User: How can a small helical binder cover the exposed leucines and methionine on a target's helices while also satisfying the polar groups beside them? The target is a bacterial ArnR1-like winged helix-turn-helix domain-containing protein.

Target sequence: MNIGLDGKAVSGATGKQKASVGQRRSNIEIIADMLRVGENGAGKTEIMYTANMSYHQIQKYLEYLVNQGFINKINIDNTMIAYQVTEPGFKLLKAIDTLLEMLESAEDAKR

Starting binder: SFDEYYEQFKVLLQLFRGSGNEEAAKNYKKYLEEFKKAMKKAKKAKSEEEKKEIEKEMIKLQRKMLEELDKVMDN

Folding the sequences together gives this model.
């Protein structure tokens, strides 16, 4: 009966959790995930769901990224806000990915 | 290339400008300077053994830089 709880434990369907070693993503990995979702524009809820963040966390992180110019807050109309990654935001994402890829390669070569 | 890695790690400094964690920013910049020095040493290395040892140092520096970056959203 408790399969719902354990079913998520069996969610080996996510398969590729190697970057998430230690079960918890680093803050920089979370930021990268947010930027990826926002590359073509996204609402706050879509970013929060896809980057697996609490509502409090996404509000804090989005405010930070918008204030620093990595994401633009765009009012579509009175009821819809989209967040679009800026050119500096794309460069930031590339930098994060580069760092993580280099470390991933080093872990594979580690003896 | 390590030149590309260095350029990208400089971009990541921007994350600290809005952060209240000055200690992490200071440490990150220190490791970034050490990374640049190691990169120059690797370019002047006389053997593949020396180059490999320097590259291992550079990877350790990257790990340290990632640890400081992870603190950027910490209070």
């Amino acid at each position: 009966m408790n399969i719902g709880l354990d079913g998520k434990a069996v969610s080996g369907a996510t398969g590729k959790q190697k970057a998430s070693v230690g079960q918890r993503r680093s803050n920089i990995e979370i930021i990268a995930d947010m930027l990826r979702v926002g590359e073509n524009g996204a609402g706050k809820t879509e970013i929060m769901y896809t980057a697996n963040m609490s509502y409090h966390q996404i509000q804090k992180y989005l405010e930070y990224l918008v204030n620093q110019g990595f994401i633009n807050k765009i009012n579509i109309d009175n009821t819809m806000i989209a967040y679009q990654v800026t050119e500096p935001g794309f460069k930031l994402l590339k930098a994060i990915d580069t760092l993580l890829e280099m470390l991933e390669s080093a872990e594979d070569a580690k003896r | 290339s390590f030149d590309e890695y260095y350029e990208q790690f400089k971009v990541l400094l921007q994350l600290f400008r809005g952060s209240g964690n000055e200690e992490a920013a200071k440490n990150y910049k220190k490791y970034l300077e050490e990374f640049k020095k190691a990169m120059k040493k690797a370019k002047k290395a006389k053997s593949e053994e020396e180059k490999k040892e320097i590259e291992k140092e550079m990877i350790k520096l990257q790990r340290k830089m990632l640890e400081e970056l992870d603190k950027v959203m910490d209070n």

Reply: It has to shield greasy surfaces from water without stranding hydrogen-bonding groups. Here the binder's first helix lies along the target's Lys91 to Met102, while its third helix and tail reach Glu107, Asn27 and Tyr64. All structures and binding effects here are computed, not measured.

User: Good or bad for predicted binding: the binder mutations Glu4Trp, Gly18Glu and Met73Gln?

Reply: Very bad, with no reliable pose. Glu4 and Gly18 only graze the target, whereas Met73 nestles against target Tyr61 and Tyr64. Polar glutamine may suit that aromatic patch poorly, but any of the three could be responsible.

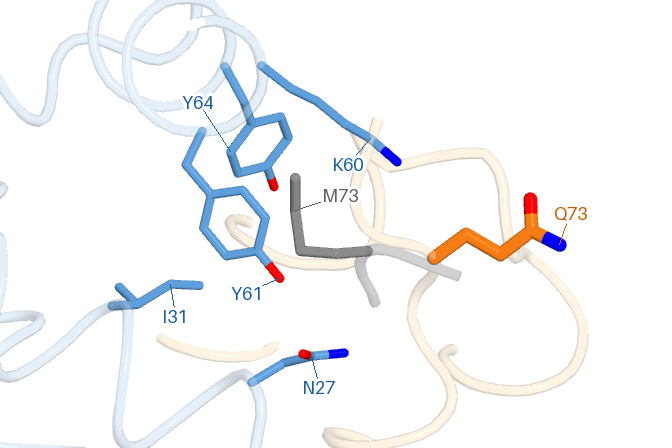
Met73Gln overlaid on the earlier pose near target Tyr61 and Tyr64, with the old side chain gray, the new orange and target residues blue. Dashes in these pictures mark polar contacts in a single prediction; the text goes by what most predictions agree on, which may be fewer bonds.

User: If Phe9Ile and Arg63Ser were made, would predicted binding suffer?

Reply: No, it would hold steady. Isoleucine keeps phenylalanine's hydrophobic contact with target Leu99. Serine gives up Arg63's salt bridge to target Glu107, suggesting that this pairing is dispensable. The starting design remains the current lead.

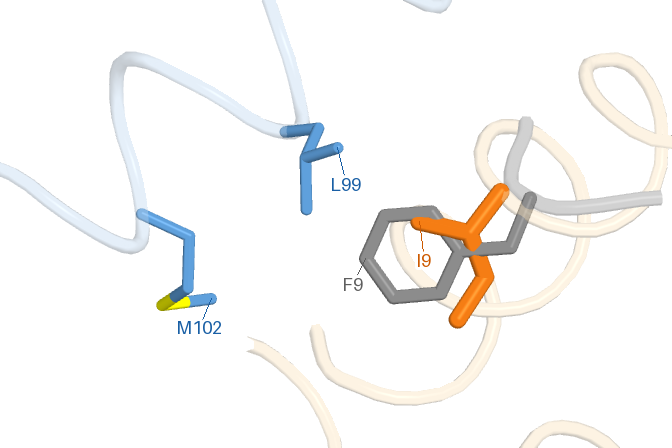
Phe9Ile beside target Leu99 and Met102.

User: Is predicted binding preserved, improved or reduced following Glu48Lys?

Reply: Preserved. Neither side chain in this third-helix position makes lasting contact with the target, probably why reversing the charge matters little. The mutation is not kept.

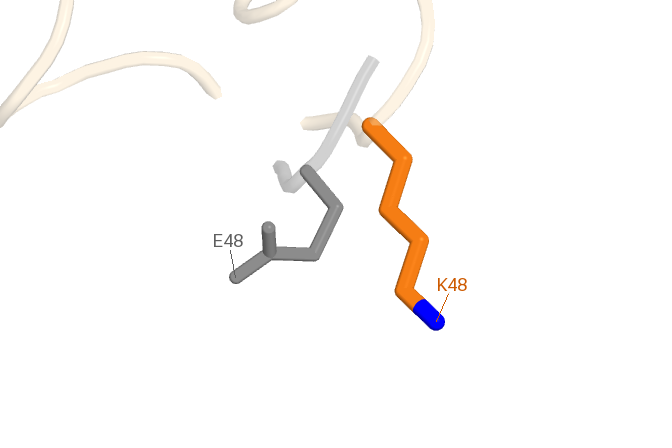
Glu48Lys, with no target residue close enough to draw.

User: Are Tyr5Met, Gln8Arg and Asp70Tyr good or bad in the model?

Reply: Bad. On the first helix, position 5 loses target Thr98 and position 8 loses target Lys94. On the third, tyrosine leans on target Ser26 and Ile28 but lacks aspartate's hydrogen bond to the backbone of target Asn27. Each loss could contribute.

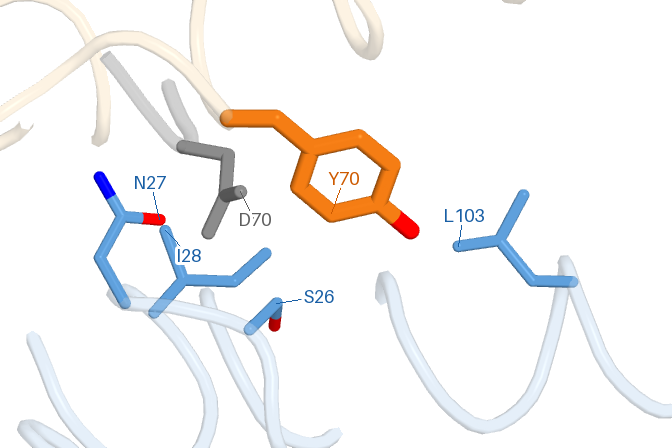
Asp70Tyr beside target Ser26, Asn27 and Ile28.

User: Would predicted binding suffer with Lys56Ala?

Reply: No, it would stay about level. Neither lysine nor alanine engages the target consistently from this part of the third helix, and the current lead stands.

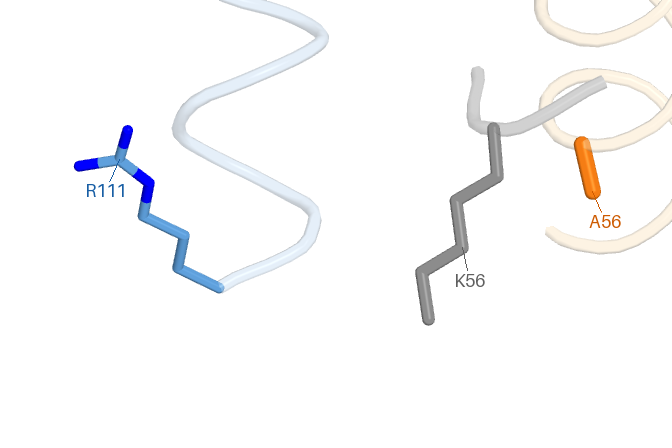
Lys56Ala near target Arg111.

User: Do Phe16Tyr, Arg17His and Leu69Ser preserve, improve or reduce predicted binding?

Reply: They reduce it sharply. Loop positions 16 and 17 lose faint contacts with target Tyr64 and Gln68, Ser69 settles against target Ile28, and binder Met73 leaves target Lys60. Such small changes don't explain so large a drop.

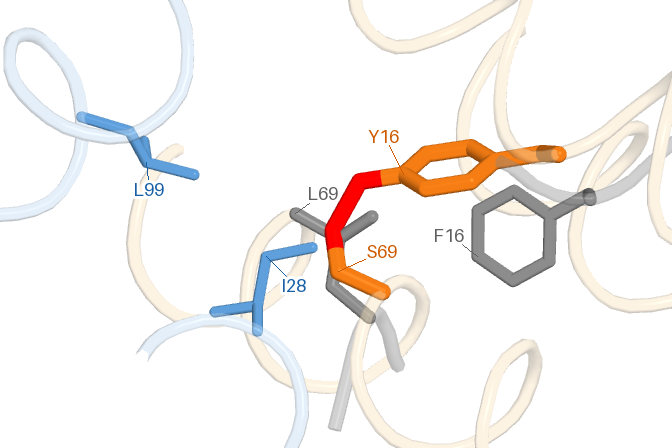
Leu69Ser and Phe16Tyr, with target Ile28 and Leu99.

User: Good or bad for predicted binding: Leu15Met and Lys51Arg?

Reply: Good, and this becomes the current lead. At the end of the first helix, Met15 keeps leucine's contact with target Leu92 and backbone hydrogen bond to target Tyr64, and also reaches target Ile28. Position 51 stays off the interface, so methionine's flexible reach is the likelier cause, though it isn't tested alone.

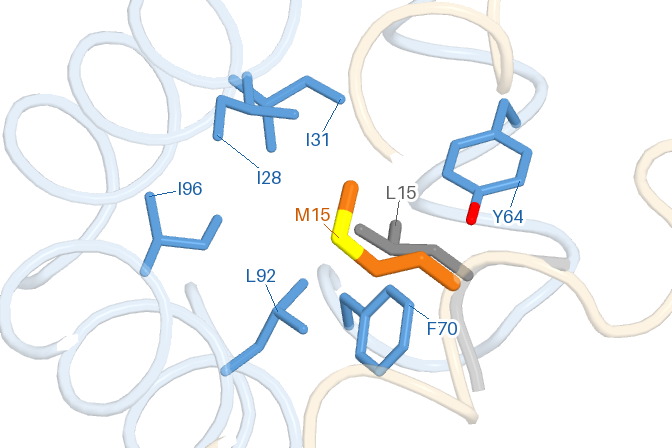
Leu15Met among target Ile28, Tyr64 and Leu92.

User: If Met73Ile and Asp74Glu were added, would modelled binding suffer?

Reply: No, it would hold. Isoleucine covers target Ile31, Tyr61 and Tyr64 as methionine does, while position 74 trades a hydrogen bond with target Asn27 for a backbone one with target Lys60. Neither mutation is kept.

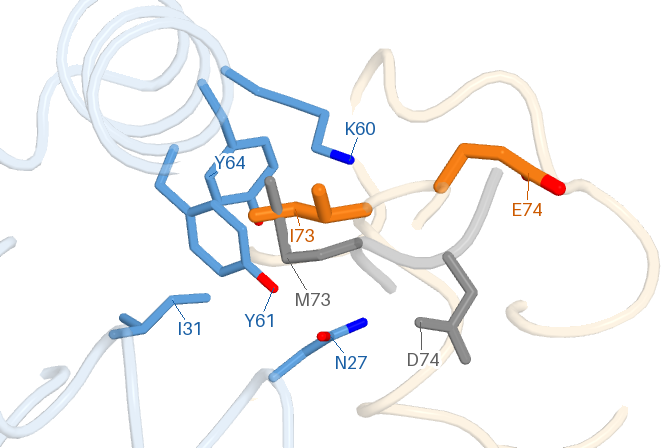
Met73Ile and Asp74Glu near target Asn27, Lys60 and Tyr64.

User: Is predicted binding preserved, improved or reduced after Leu12Glu?

Reply: Greatly reduced. Leu12, on the first helix, sits against target Ala95, Ile96 and Leu99. Glutamate retains Ala95 and hydrogen-bonds to the Ile96 backbone but abandons the other packing. Burying a charge on this greasy patch probably costs far more than that bond repays.

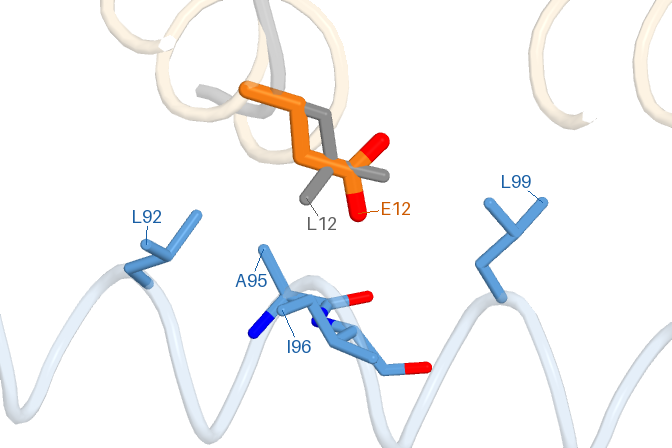
Leu12Glu against target Ala95, Ile96 and Leu99.

User: Are Tyr5Gln and Asp70Trp predicted to be good or bad?

Reply: Very bad, leaving no trustworthy pose. The pair removes the ring covering target Thr98 and Met102, along with the carboxylate that bonds to the backbone of target Asn27 and Ile28. Either loss could matter.

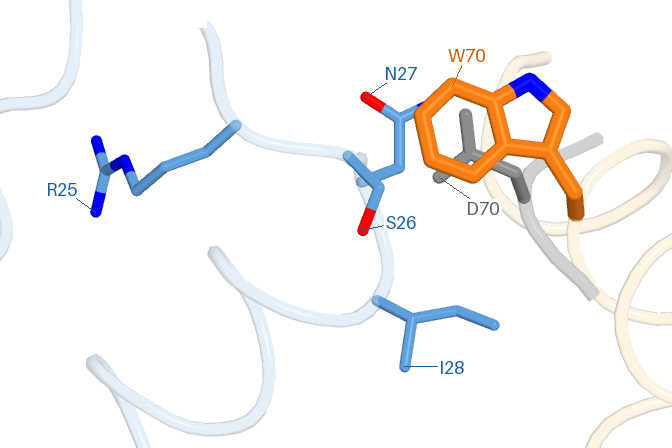
Asp70Trp near target Ser26, Asn27 and Ile28.

User: Would Tyr5Trp with Leu12Phe hurt predicted binding?

Reply: Yes. Trp5 moves from target Thr98 toward Leu99 and Leu103, and Phe12 adds target Leu92. But the binder shifts, its Phe9 losing target Leu99 and Met102 and its Ile59 losing target Ala106. Together, the larger rings may overfill the interface.

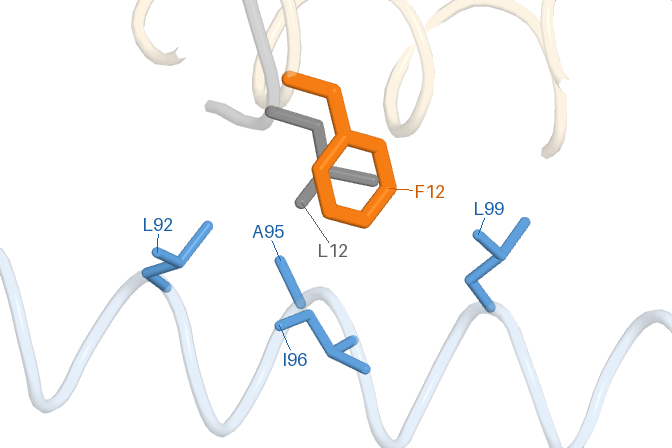
Leu12Phe among target Leu92, Ala95, Ile96 and Leu99.

User: Does Leu66Lys preserve, improve or reduce predicted binding?

Reply: It improves it, giving a new current lead. On the third helix, lysine gives up target Leu99 but keeps leucine's contacts with target Ile28, Leu100 and Leu103. It also hydrogen-bonds to target Ser26, as binder Asp70 now does. A hydrocarbon stem with a polar tip seems to suit this border between greasy and polar surfaces.

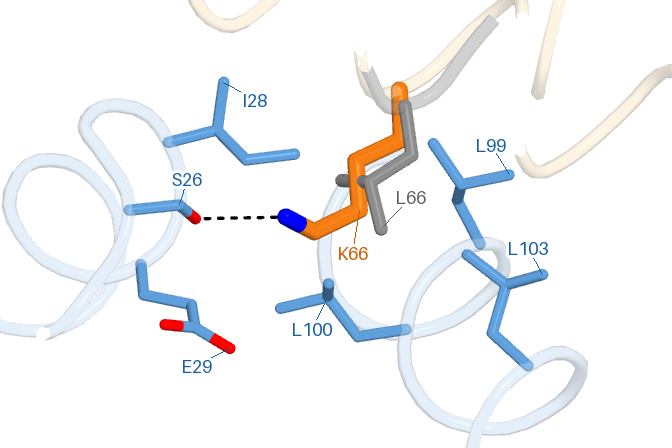
Leu66Lys beside target Ser26, Ile28, Leu100 and Leu103.

User: Good or bad for predicted binding: Phe9Ala?

Reply: Bad. Alanine cannot reach target Leu99, and binder Gln62 loses target Leu99 and Met102. Binder Tyr5 and Lys66 pick up Leu99, apparently without compensating. Since isoleucine is tolerated earlier, position 9 probably needs hydrophobic bulk more than a ring.

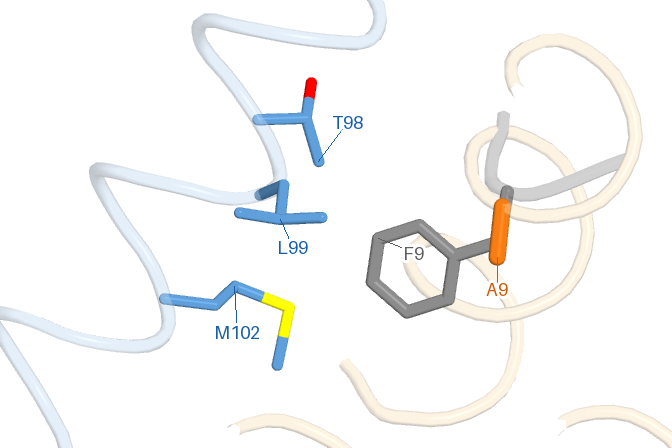
Phe9Ala near target Leu99 and Met102.

User: If Arg17Gln and Asp70Ile were made, would predicted binding suffer?

Reply: Yes. Gln17 keeps the backbone hydrogen bond to target Gln68. Isoleucine's side chain, however, cannot replace aspartate's hydrogen bonds to target Ser26, Asn27 and Ile28, and binder Lys66 loses Ser26 too. That broken network is the likelier cause.

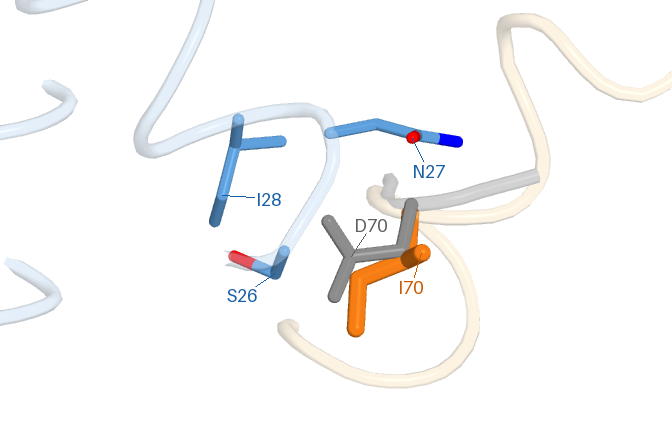
Asp70Ile beside target Ser26, Asn27 and Ile28.

User: Is modelled binding preserved, improved or reduced by Leu12Tyr, Leu69Glu and Met73Gly?

Reply: Severely reduced, with no dependable pose. The mutations bring a hydroxyl toward target Ile96 and a charge toward target Ile28, and strip the side chain covering target Tyr61 and Tyr64. Their effects can't be separated.

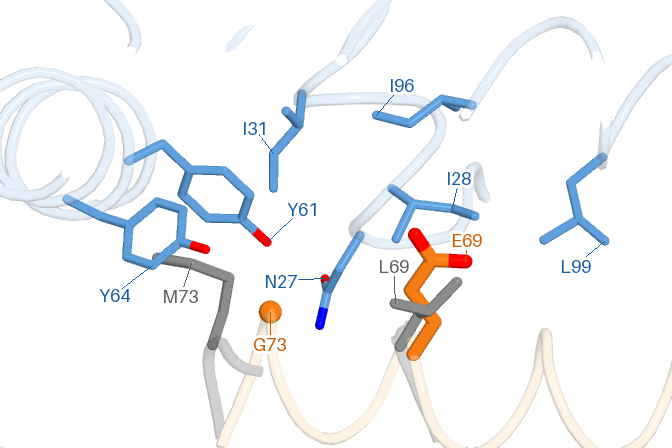
Met73Gly and Leu69Glu overlaid on the earlier pose near target Ile28, Tyr61 and Tyr64.

User: Are Tyr5Ile and Met73Phe good or bad for predicted binding?

Reply: Neither, so the current lead stays. Ile5 still touches target Thr98 and Met102. Phe73 keeps methionine's packing, including target Tyr61 and Tyr64, though not its backbone bond to target Lys60. Both positions seem to accept more than one hydrophobic shape.

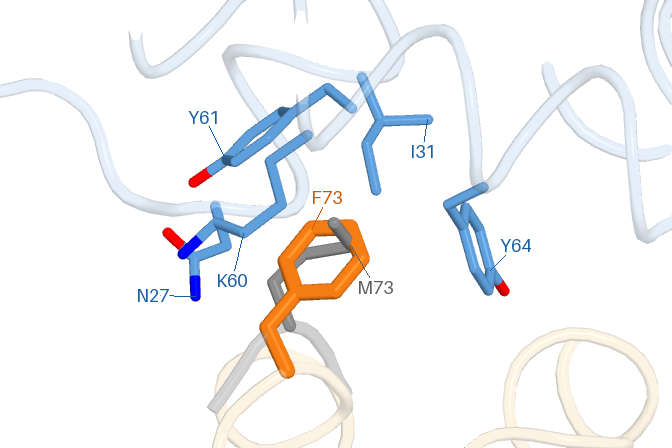
Met73Phe against target Ile31, Tyr61 and Tyr64.

User: Would predicted binding suffer with Arg17Gln and Asp70Val?

Reply: Yes. Position 17 again holds target Gln68, and valine rests on target Ser26 and Ile28, but aspartate's side-chain hydrogen bonds vanish, as does the one from binder Lys66 to Ser26. A smaller hydrophobe evidently doesn't help, although Arg17Gln could share the blame.

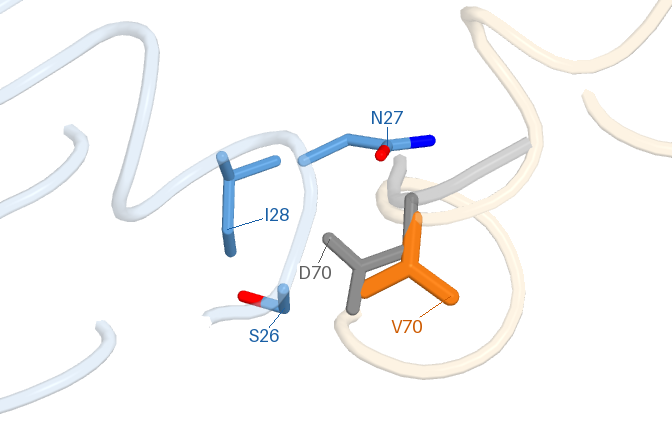
Asp70Val beside target Ser26, Asn27 and Ile28.

User: Do Phe2Tyr, Gly18Pro and Gln62Ala preserve, improve or reduce predicted binding?

Reply: They improve it, and all are carried forward. Position 2 stays off the target, and position 18 still only brushes target Gln68. Ala62 keeps target Met102 while releasing Leu99 and Leu103. Meanwhile binder Met15 gains target Ile31 and Ile96, and binder Gln14 replaces Arg17 in backbone bonding to target Gln68. Proline may stiffen the loop, or alanine may allow closer seating, but neither effect is isolated.

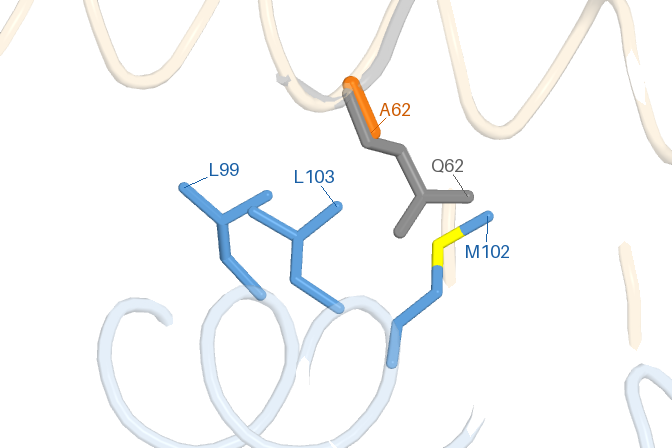
Gln62Ala near target Leu99, Met102 and Leu103, with the old binder overlaid on the new pose.

User: Which design is best overall?

Reply: That one, carrying Phe2Tyr, Leu15Met, Gly18Pro, Lys51Arg, Gln62Ala and Leu66Lys. It is predicted to bind far better than the starting design, with a confidently modelled interface.

Final binder: SYDEYYEQFKVLLQMFRPSGNEEAAKNYKKYLEEFKKAMKKAKKAKSEEERKEIEKEMIKLARKMKEELDKVMDN

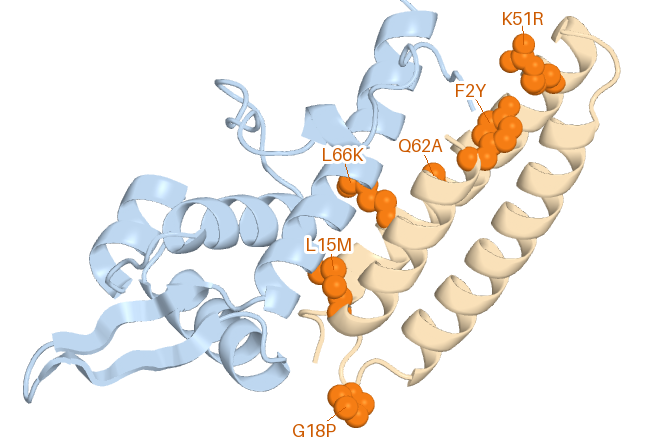
The final complex, with the target pale blue, the binder pale orange and the mutated side chains as orange spheres.

User: What does this target want from a binder?

Reply: The predictions favor hydrophobic side chains along the binder's first helix: tyrosine or isoleucine at 5 over target Thr98 and Met102, phenylalanine or isoleucine at 9 on target Leu99, leucine at 12 on target Ala95 and Ile96, and probably methionine at 15, reaching target Ile28 and Leu92. Binder position 73 suits methionine, isoleucine or phenylalanine against target Tyr61 and Tyr64. At the polar edge, they favor binder Lys66 and Asp70, hydrogen-bonding to target Ser26 and the adjoining backbone.

They disfavor a charge at binder position 12 and a tiny side chain at 9. Less certainly, because those mutations come in groups, they argue against enlarging 5 and 12 together, putting glutamine or glycine at 73, or replacing Asp70 with a hydrophobic or aromatic residue.